# A nanobody against a Thiohalophilus glutaredoxin

The target was a glutaredoxin from Thiohalophilus, a member of a family of small redox proteins.

Target sequence: MSIELVYEKTCPNIAGAREQLLRAFGEAGLTPRWREWEITDPAAPGHVHGYGSPTILVDGQDVSGAGVSGDDLCCRLYSQGETGRQQGVPAQADIVNALRSRASTSSTFPAA

The site spanned a helix, a neighbouring strand and nearby loops. The binder was a 124-residue nanobody whose variable loops are CDR1, CDR2 and CDR3.

Starting sequence: QVQLVESGGSLVQPGGSLRLSCAASGRTDSIPFIGWFRQAPGKEREFVAAIFVSRGKANYADSAKGRFTLSRDNTKNTVYLQMNSLKPDDTAVYYCAAIMLIRRGGYRVTETYWGQGTQVTVSS

The two are predicted to dock like this:
């Protein structure tokens, strides 16, 4: 399972995205582990280009379902569920759902 | 390299309180997150509380909210977990964890450093 945080280096929401990942891993019962790509770095792989900042990918899939958004780097806005309010980081529930979905398909025996 | 040393684990009665300490040493100036996890026998290690060092705000698991308080003393590179209203379900080994961002070529990756753990037992 590959977890990636994709961001633009001037984005004010990078810290919030890291906190959201920590909370989601905690809720999912997993040890936190992810990679970070800065969008403008020429070494960044092709699959992370075109996302707004910040974006969270699980196995290359955008946890928020929006997909590639072109050159609009910062700042990507996310719904806070039913309220219609927006925030600058992916919803915790979407991250948790993605983590749990991949863990279910990969983990068929007890940890230990 | 970061080294973490936990202390404060003990046997305590239900309803009691304990304060855990985690002293960090080594390359502590680049730690984005530091906090506490716990592991009960036969269970997975679970998140308890962590602080994002640059923002100073603590985040808590639902099981800890309202009962546990995470604080940090920057002058001693130490975090504390004040645990109140302890229940038998809180019995576990408590691990301090530092989550580092490590540069690897063109990307960064998280690496978690763990302490040795400190035993907390809540029993009548």
């Amino acid at each position: 399972m590959s977890i990636e945080l994709v961001y633009e280096k001037t984005c004010p929401n990078i810290a919030g995205a890291r906190e959201q990942l920590l909370r989601a891993f905690g809720e999912a019962g997993l040890t936190p582990r992810w990679r970070e790509w800065e969008i403008t770095d020429p070494a960044a792989p092709g699959h992370v280009h075109g996302y707004g900042s910040p974006t969270i990918l699980v196995d290359g899939q955008d946890v928020s379902g929006a997909g590639v958004s072109g050159d609009d780097l910062c700042c990507r806005l996310y719904s806070q569920g039913e309220t219609g309010r927006q925030q600058g980081v992916p919803a915790q529930a979407d991250i948790v759902n993605a983590l749990r979905s991949r863990a279910s398909t990969s983990s068929t025996f007890p940890a230990a | 390299q970061v080294q973490l040393v936990e202390s404060g684990g003990s046997l305590v009665q239900p309803g009691g309180s304990l304060r855990l300490s985690c002293a960090a040493s080594g390359r502590t100036d680049s730690i984005p997150f530091i906090g506490w996890f716990r592991q009960a026998p036969g269970k997975e290690r679970e998140f308890v509380a962590a602080i994002f060092v640059s923002r100073g705000k603590a985040n808590y698991a639902d099981s800890a909210k309202g009962r546990f308080t995470l604080s940090r003393d920057n002058t001693k590179n130490t975090v504390y977990l004040q645990m109140n209203s302890l229940k038998p379900d809180d019995t576990a080994v408590y691990y301090c964890a530092a989550i580092m961002l490590i540069r690897r070529g063109g990307y960064r990756v998280t690496e978690t450093y763990w302490g040795q753990g400190t035993q907390v037992t809540v029993s009548s």

None of these nanobodies was made or assayed, so every structure and outcome is a prediction. Numbering runs sequentially along each chain, without an antibody scheme.

Initially, CDR2 lay against the target's helix, around Ala15, Glu19 and Arg23, while CDR3 ran along target residues Trp34 to Trp37. Each variant was built on and compared with the best design so far, called the reference. Replacements always refer to the nanobody.

## CDR3 between helix and strand

Our calculations indicated that Leu101 to Pro with Gly106 to Glu strongly disfavored complex formation. Leu101 had rested against target Arg18 and Glu36, and Gly106 had grazed target Asp41. The variant could not be placed reliably. Proline may have distorted the loop, or glutamate may have repelled Asp41.

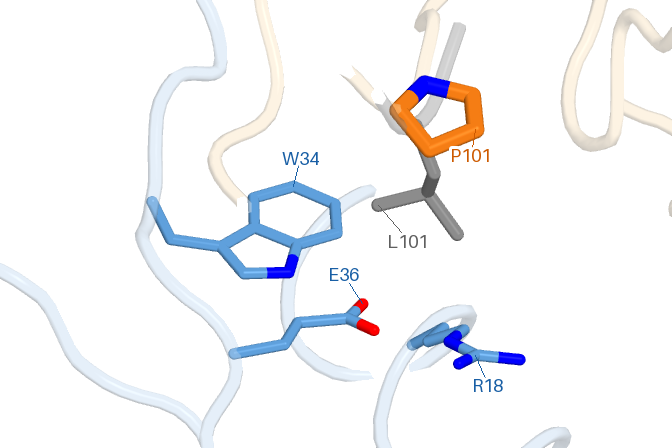
Leu101 to Pro near target Arg18, Trp34 and Glu36, with the old side chain gray, the new one orange and target residues blue. These views use one predicted model apiece and draw its polar contacts as dashes; some don't hold up in repeat predictions, and the text doesn't count them.

In the variant combining Ile99 to Leu and Leu101 to Lys, predicted recognition was far poorer than in the reference. Ile99 had leaned on target Pro32, but no dependable complex now emerged. A positive lysine beside target Arg18 was one plausible cause.

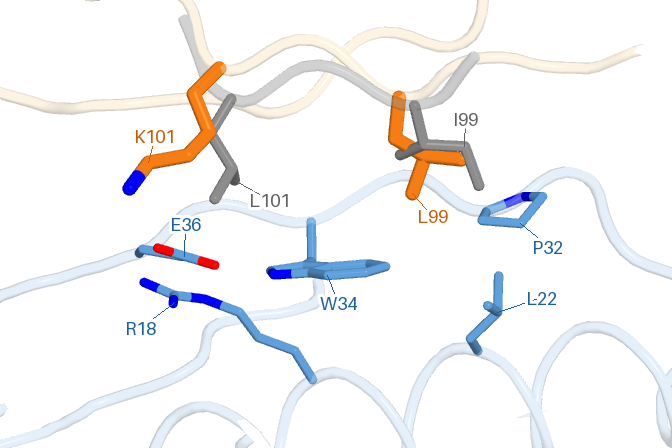
Leu101 to Lys and Ile99 to Leu near target Arg18, Pro32 and Glu36.

For Leu101 to Tyr with Tyr107 to Phe, we computed weaker binding. Phe107 preserved the packing on target Arg35 and Trp37. Tyr101 hydrogen-bonded to target Arg18 and Glu36 but no longer packed against Arg18, suggesting that polar bonds might not substitute for leucine's fit.

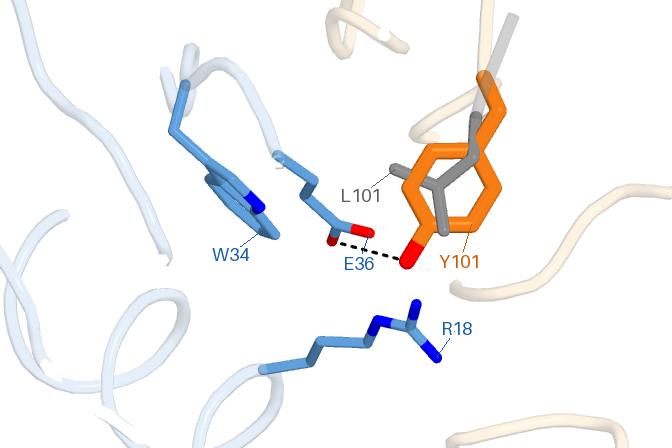
Leu101 to Tyr beside target Arg18, Trp34 and Glu36.

## CDR2 on the helix, CDR3 on the strand

Calculations indicated that Phe52 to Trp, Arg55 to Pro and Thr110 to Gly together strongly disfavored the complex. Phe52 and Arg55 had covered target Ala15 and Glu19, while Thr110 had packed and hydrogen-bonded against target Trp34. With both regions altered and no reliable structure, the cause remained unresolved.

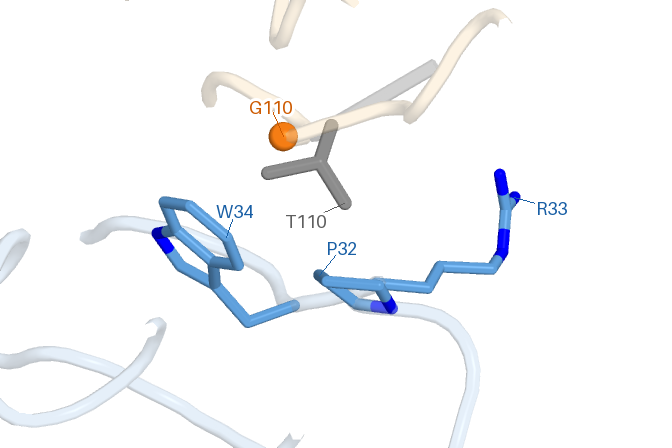
Thr110 to Gly near target Pro32, Arg33 and Trp34.

With Leu101 to Gln and Arg108 to Tyr, modelled recognition fell far below the reference. Tyr108 kept the backbone hydrogen bond to target Glu36 and removed a positive charge near target Arg18. Gln101 hydrogen-bonded to Glu36 but lost leucine's packing, which may have outweighed that relief.

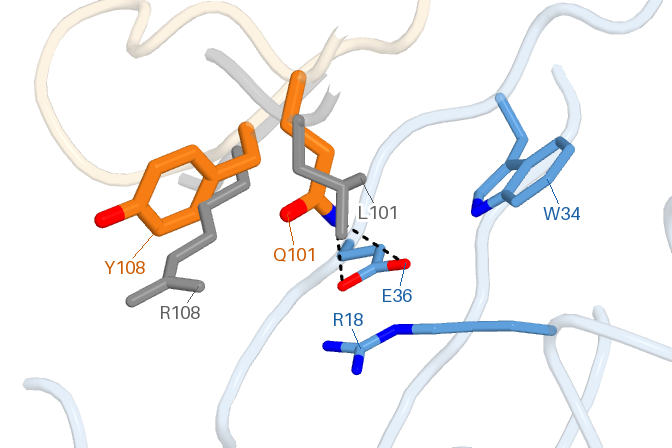
Arg108 to Tyr and Leu101 to Gln near target Arg18 and Glu36.

For Arg55 to Ser with Arg108 to Leu, we computed tighter binding, and this variant became the reference. Ser55 gave up a salt bridge to target Glu19, barely reaching it. Leu108 kept the backbone bond to target Glu36, added packing there and ended the like-charge encounter with target Arg18. That seemed the likelier source of the gain, although neither replacement was tried alone.

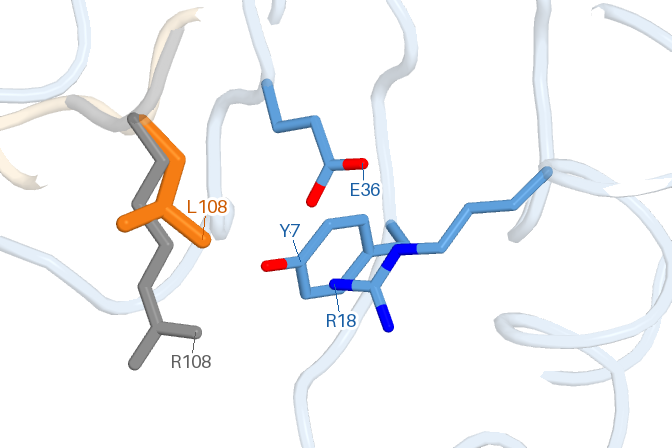
Arg108 to Leu near target Tyr7, Arg18 and Glu36.

Our calculations indicated that Ile99 to Val with Gly106 to His favored complex formation, so both were carried forward. Val99 still touched target Pro32. Where glycine had offered no side chain, His106 hydrogen-bonded to target Asp41 and packed against Ala43, probably extending the useful interface.

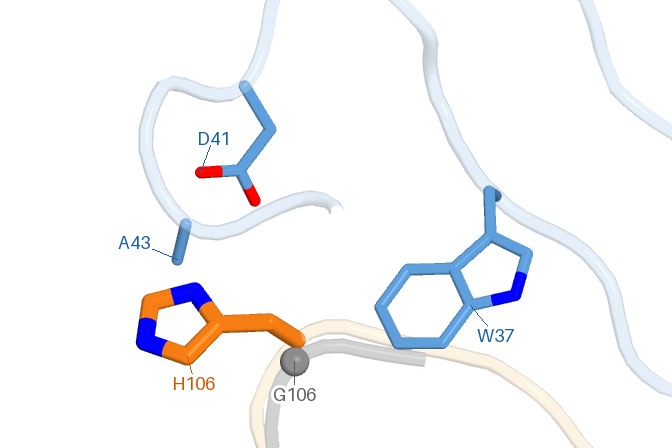
Gly106 to His near target Trp37, Asp41 and Ala43.

In the variant with Ser55 to Tyr and Tyr107 to Ala, predicted recognition was poorer. In the current reference, Ser55 hydrogen-bonded to target Glu19, and tyrosine traded this for packing on target Ala15. Ala107 still reached target Trp37 but lost Arg35, presumably because a methyl group cannot span what a ring can.

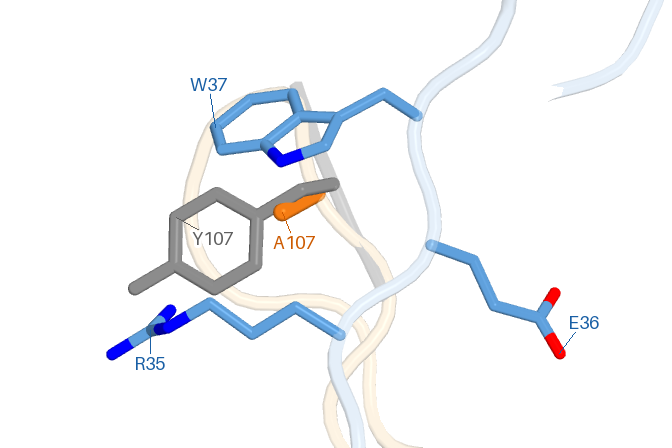
Tyr107 to Ala beside target Arg35, Glu36 and Trp37.

For Ser55 to Lys, Tyr107 to Trp and Thr110 to Arg, computed binding was much weaker, and no trustworthy arrangement emerged. All three enlarged residues that had contacted the target, at Glu19, Arg35 and Trp34 respectively. Crowding or added positive charge could have been responsible.

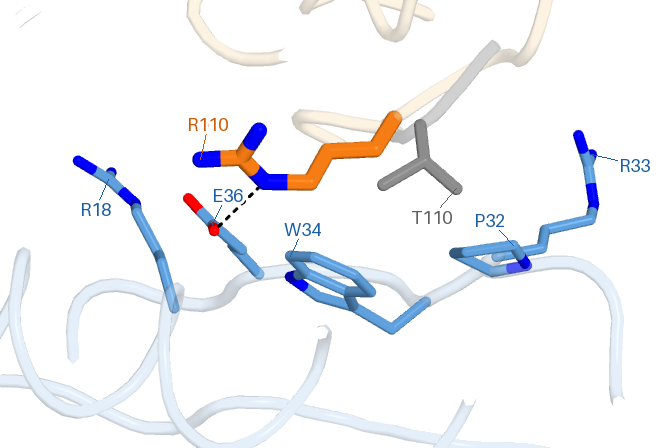
Thr110 to Arg near target Arg18, Trp34 and Glu36.

## Around target Arg18, Arg23 and Trp34

Calculations indicated that Asn59 to Gln with Leu101 to Val disfavored the complex. Gln59 kept its packing on target Arg23 and added a hydrogen bond to that residue's backbone. Leu101 had by now contacted target Arg18, Trp34 and Glu36, whereas valine only brushed Arg18 and Glu36. Being nonpolar was apparently not enough without leucine's reach.

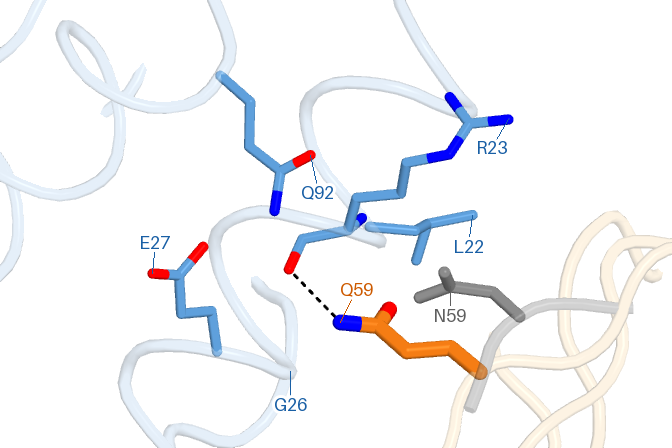
Asn59 to Gln near target Leu22, Arg23 and Gly26.

With Leu101 to Tyr and Leu108 to Lys, predicted recognition was far poorer than in the reference. Tyr101 packed and hydrogen-bonded against target Arg18 and Glu36 but lost Trp34. Lys108 surrendered packing on Glu36 and restored a positive charge near Arg18, a likely penalty. Binder Ser54 also lost its hydrogen bond to target Glu19.

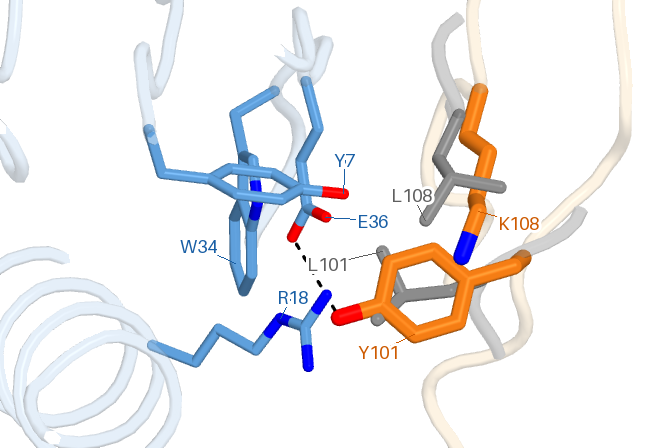
Leu108 to Lys and Leu101 to Tyr near target Arg18, Trp34 and Glu36.

For Lys57 to Gly with Thr110 to Ser, we computed essentially unaltered binding, and the reference stayed. Position 57 had no persistent target contact either way. Ser110 retained threonine's hydrogen bonds and packing with target Trp34, suggesting that either small hydroxyl side chain could serve.

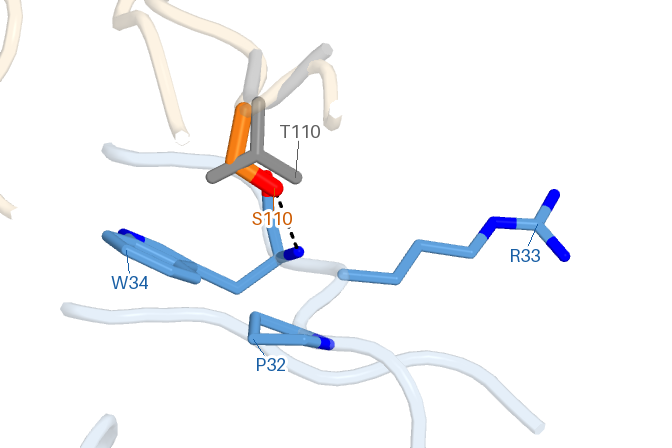
Thr110 to Ser near target Pro32, Arg33 and Trp34.

Our calculations indicated that Phe52 to Trp with Leu108 to Lys disfavored complex formation. Phe52 had lain across target Glu19, Leu22 and Arg23. The larger ring contacted Arg18 and Leu22 instead, and binder Ser54 lost its bond to Glu19. Lys108 again sat near target Arg18, so both replacements may have contributed.

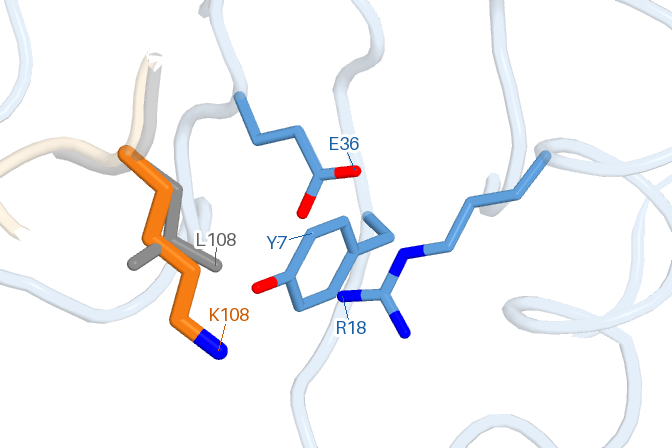
Leu108 to Lys near target Tyr7, Arg18 and Glu36.

In the variant with Asn59 to Asp and Leu101 to Gly, modelled recognition was far poorer. Despite its complementary charge, Asp59 hardly touched target Arg23. Gly101 made no lasting target contact, probably leaving a gap where leucine had bridged helix and strand.

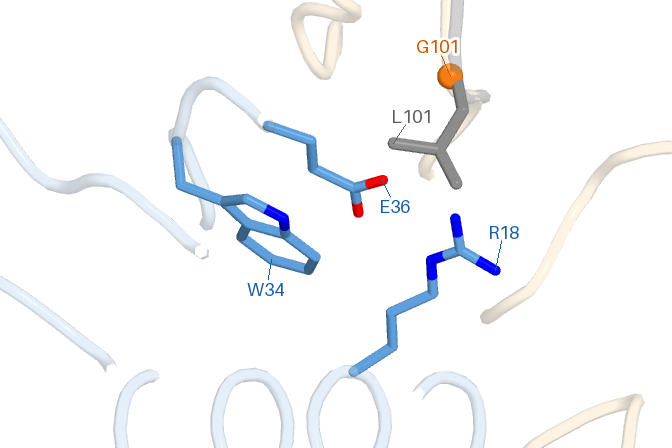
Leu101 to Gly near target Arg18, Trp34 and Glu36.

## Across the three loops

For Pro32 to Ile, Lys57 to Gly and Val109 to Glu, we computed tighter binding, and all three entered the reference. In CDR1, Ile32 packed against target Trp34, where the binder's proline had made no steady contact. Glu109 kept valine's packing on target Arg35 and added a salt bridge. Gly57 remained out of contact, so the other two were the likelier contributors.

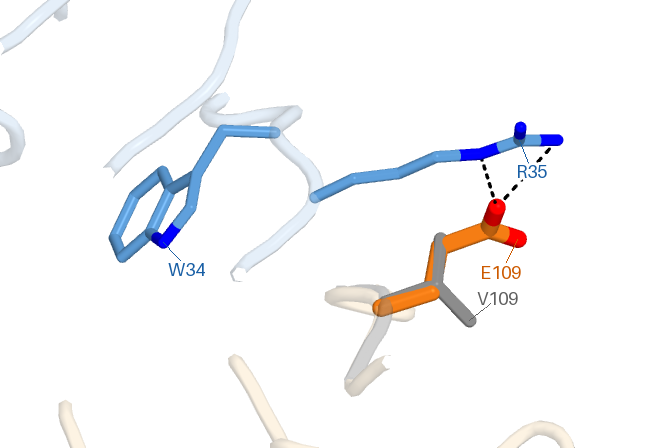
Val109 to Glu beside target Trp34 and Arg35.

Calculations indicated that Phe52 to His with Ser55 to Tyr disfavored the complex. The smaller, more polar histidine only skimmed the target's helix, losing phenylalanine's packing. Tyr55 packed on target Ala15 and Glu19 and hydrogen-bonded to Glu19, but binder Ser54 lost its own bond there. The new contacts apparently did not compensate.

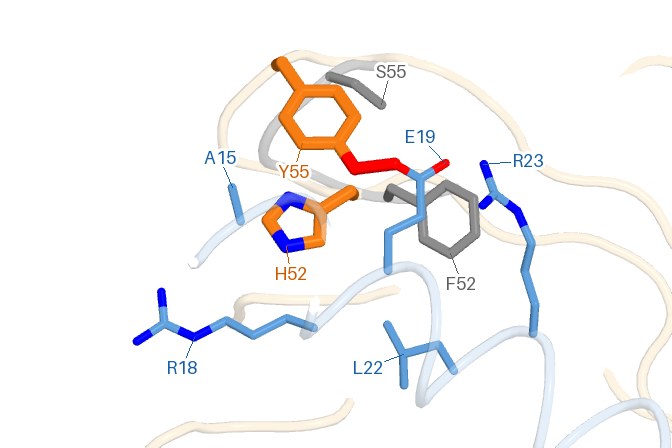
Phe52 to His and Ser55 to Tyr near target Ala15, Glu19, Leu22 and Arg23.

With Leu108 to Asn and Thr110 to Arg, predicted recognition fell far below the reference. Asn108 kept its backbone bond to target Glu36 but lost the packing. Arg110 formed a salt bridge with Glu36, yet approached target Arg18 and lost one hydrogen bond to Trp34. Binder Leu101 and His106 also lost contacts, suggesting a wider disturbance of CDR3.

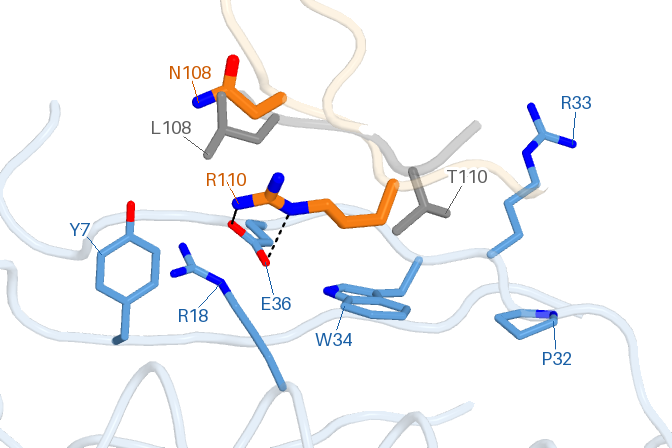
Thr110 to Arg and Leu108 to Asn near target Arg18, Trp34 and Glu36.

## The whole interface

The best design combined Pro32 to Ile, Arg55 to Ser, Lys57 to Gly, Ile99 to Val, Gly106 to His, Arg108 to Leu and Val109 to Glu. Its predicted binding was far better than the starting nanobody's, and its interface was modelled with confidence.

Final sequence: QVQLVESGGSLVQPGGSLRLSCAASGRTDSIIFIGWFRQAPGKEREFVAAIFVSSGGANYADSAKGRFTLSRDNTKNTVYLQMNSLKPDDTAVYYCAAVMLIRRGHYLETETYWGQGTQVTVSS

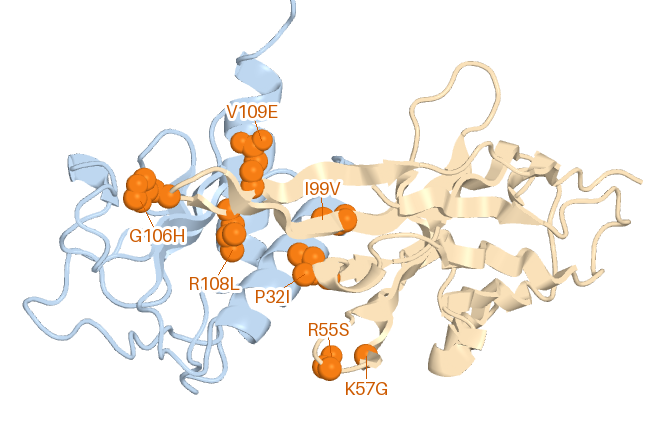
The final complex, with the target pale blue, the binder pale orange and side chains that differ from the start as orange spheres.

The predictions favored a CDR3 held along the target's strand by backbone hydrogen bonds, from binder position 108 to Glu36 and from 110 to Trp34. Around these, they favored leucine at 101 and 108, an aromatic ring at 107, and threonine or serine at 110. Binder His106 facing target Asp41, Glu109 facing Arg35 and Ile32 against Trp34 extended the interface. On the helix, the preferred arrangement was binder Phe52 across the surface, Asn59 against target Arg23, and small serines at 54 and 55 bonding to target Glu19.

Because replacements always came in groups, these preferences remain inferences. The predictions argued against placing positive side chains near target Arg18, shrinking Tyr107 to alanine, and replacing Phe52 or Leu101 with any residue tried, even when new hydrogen bonds appeared.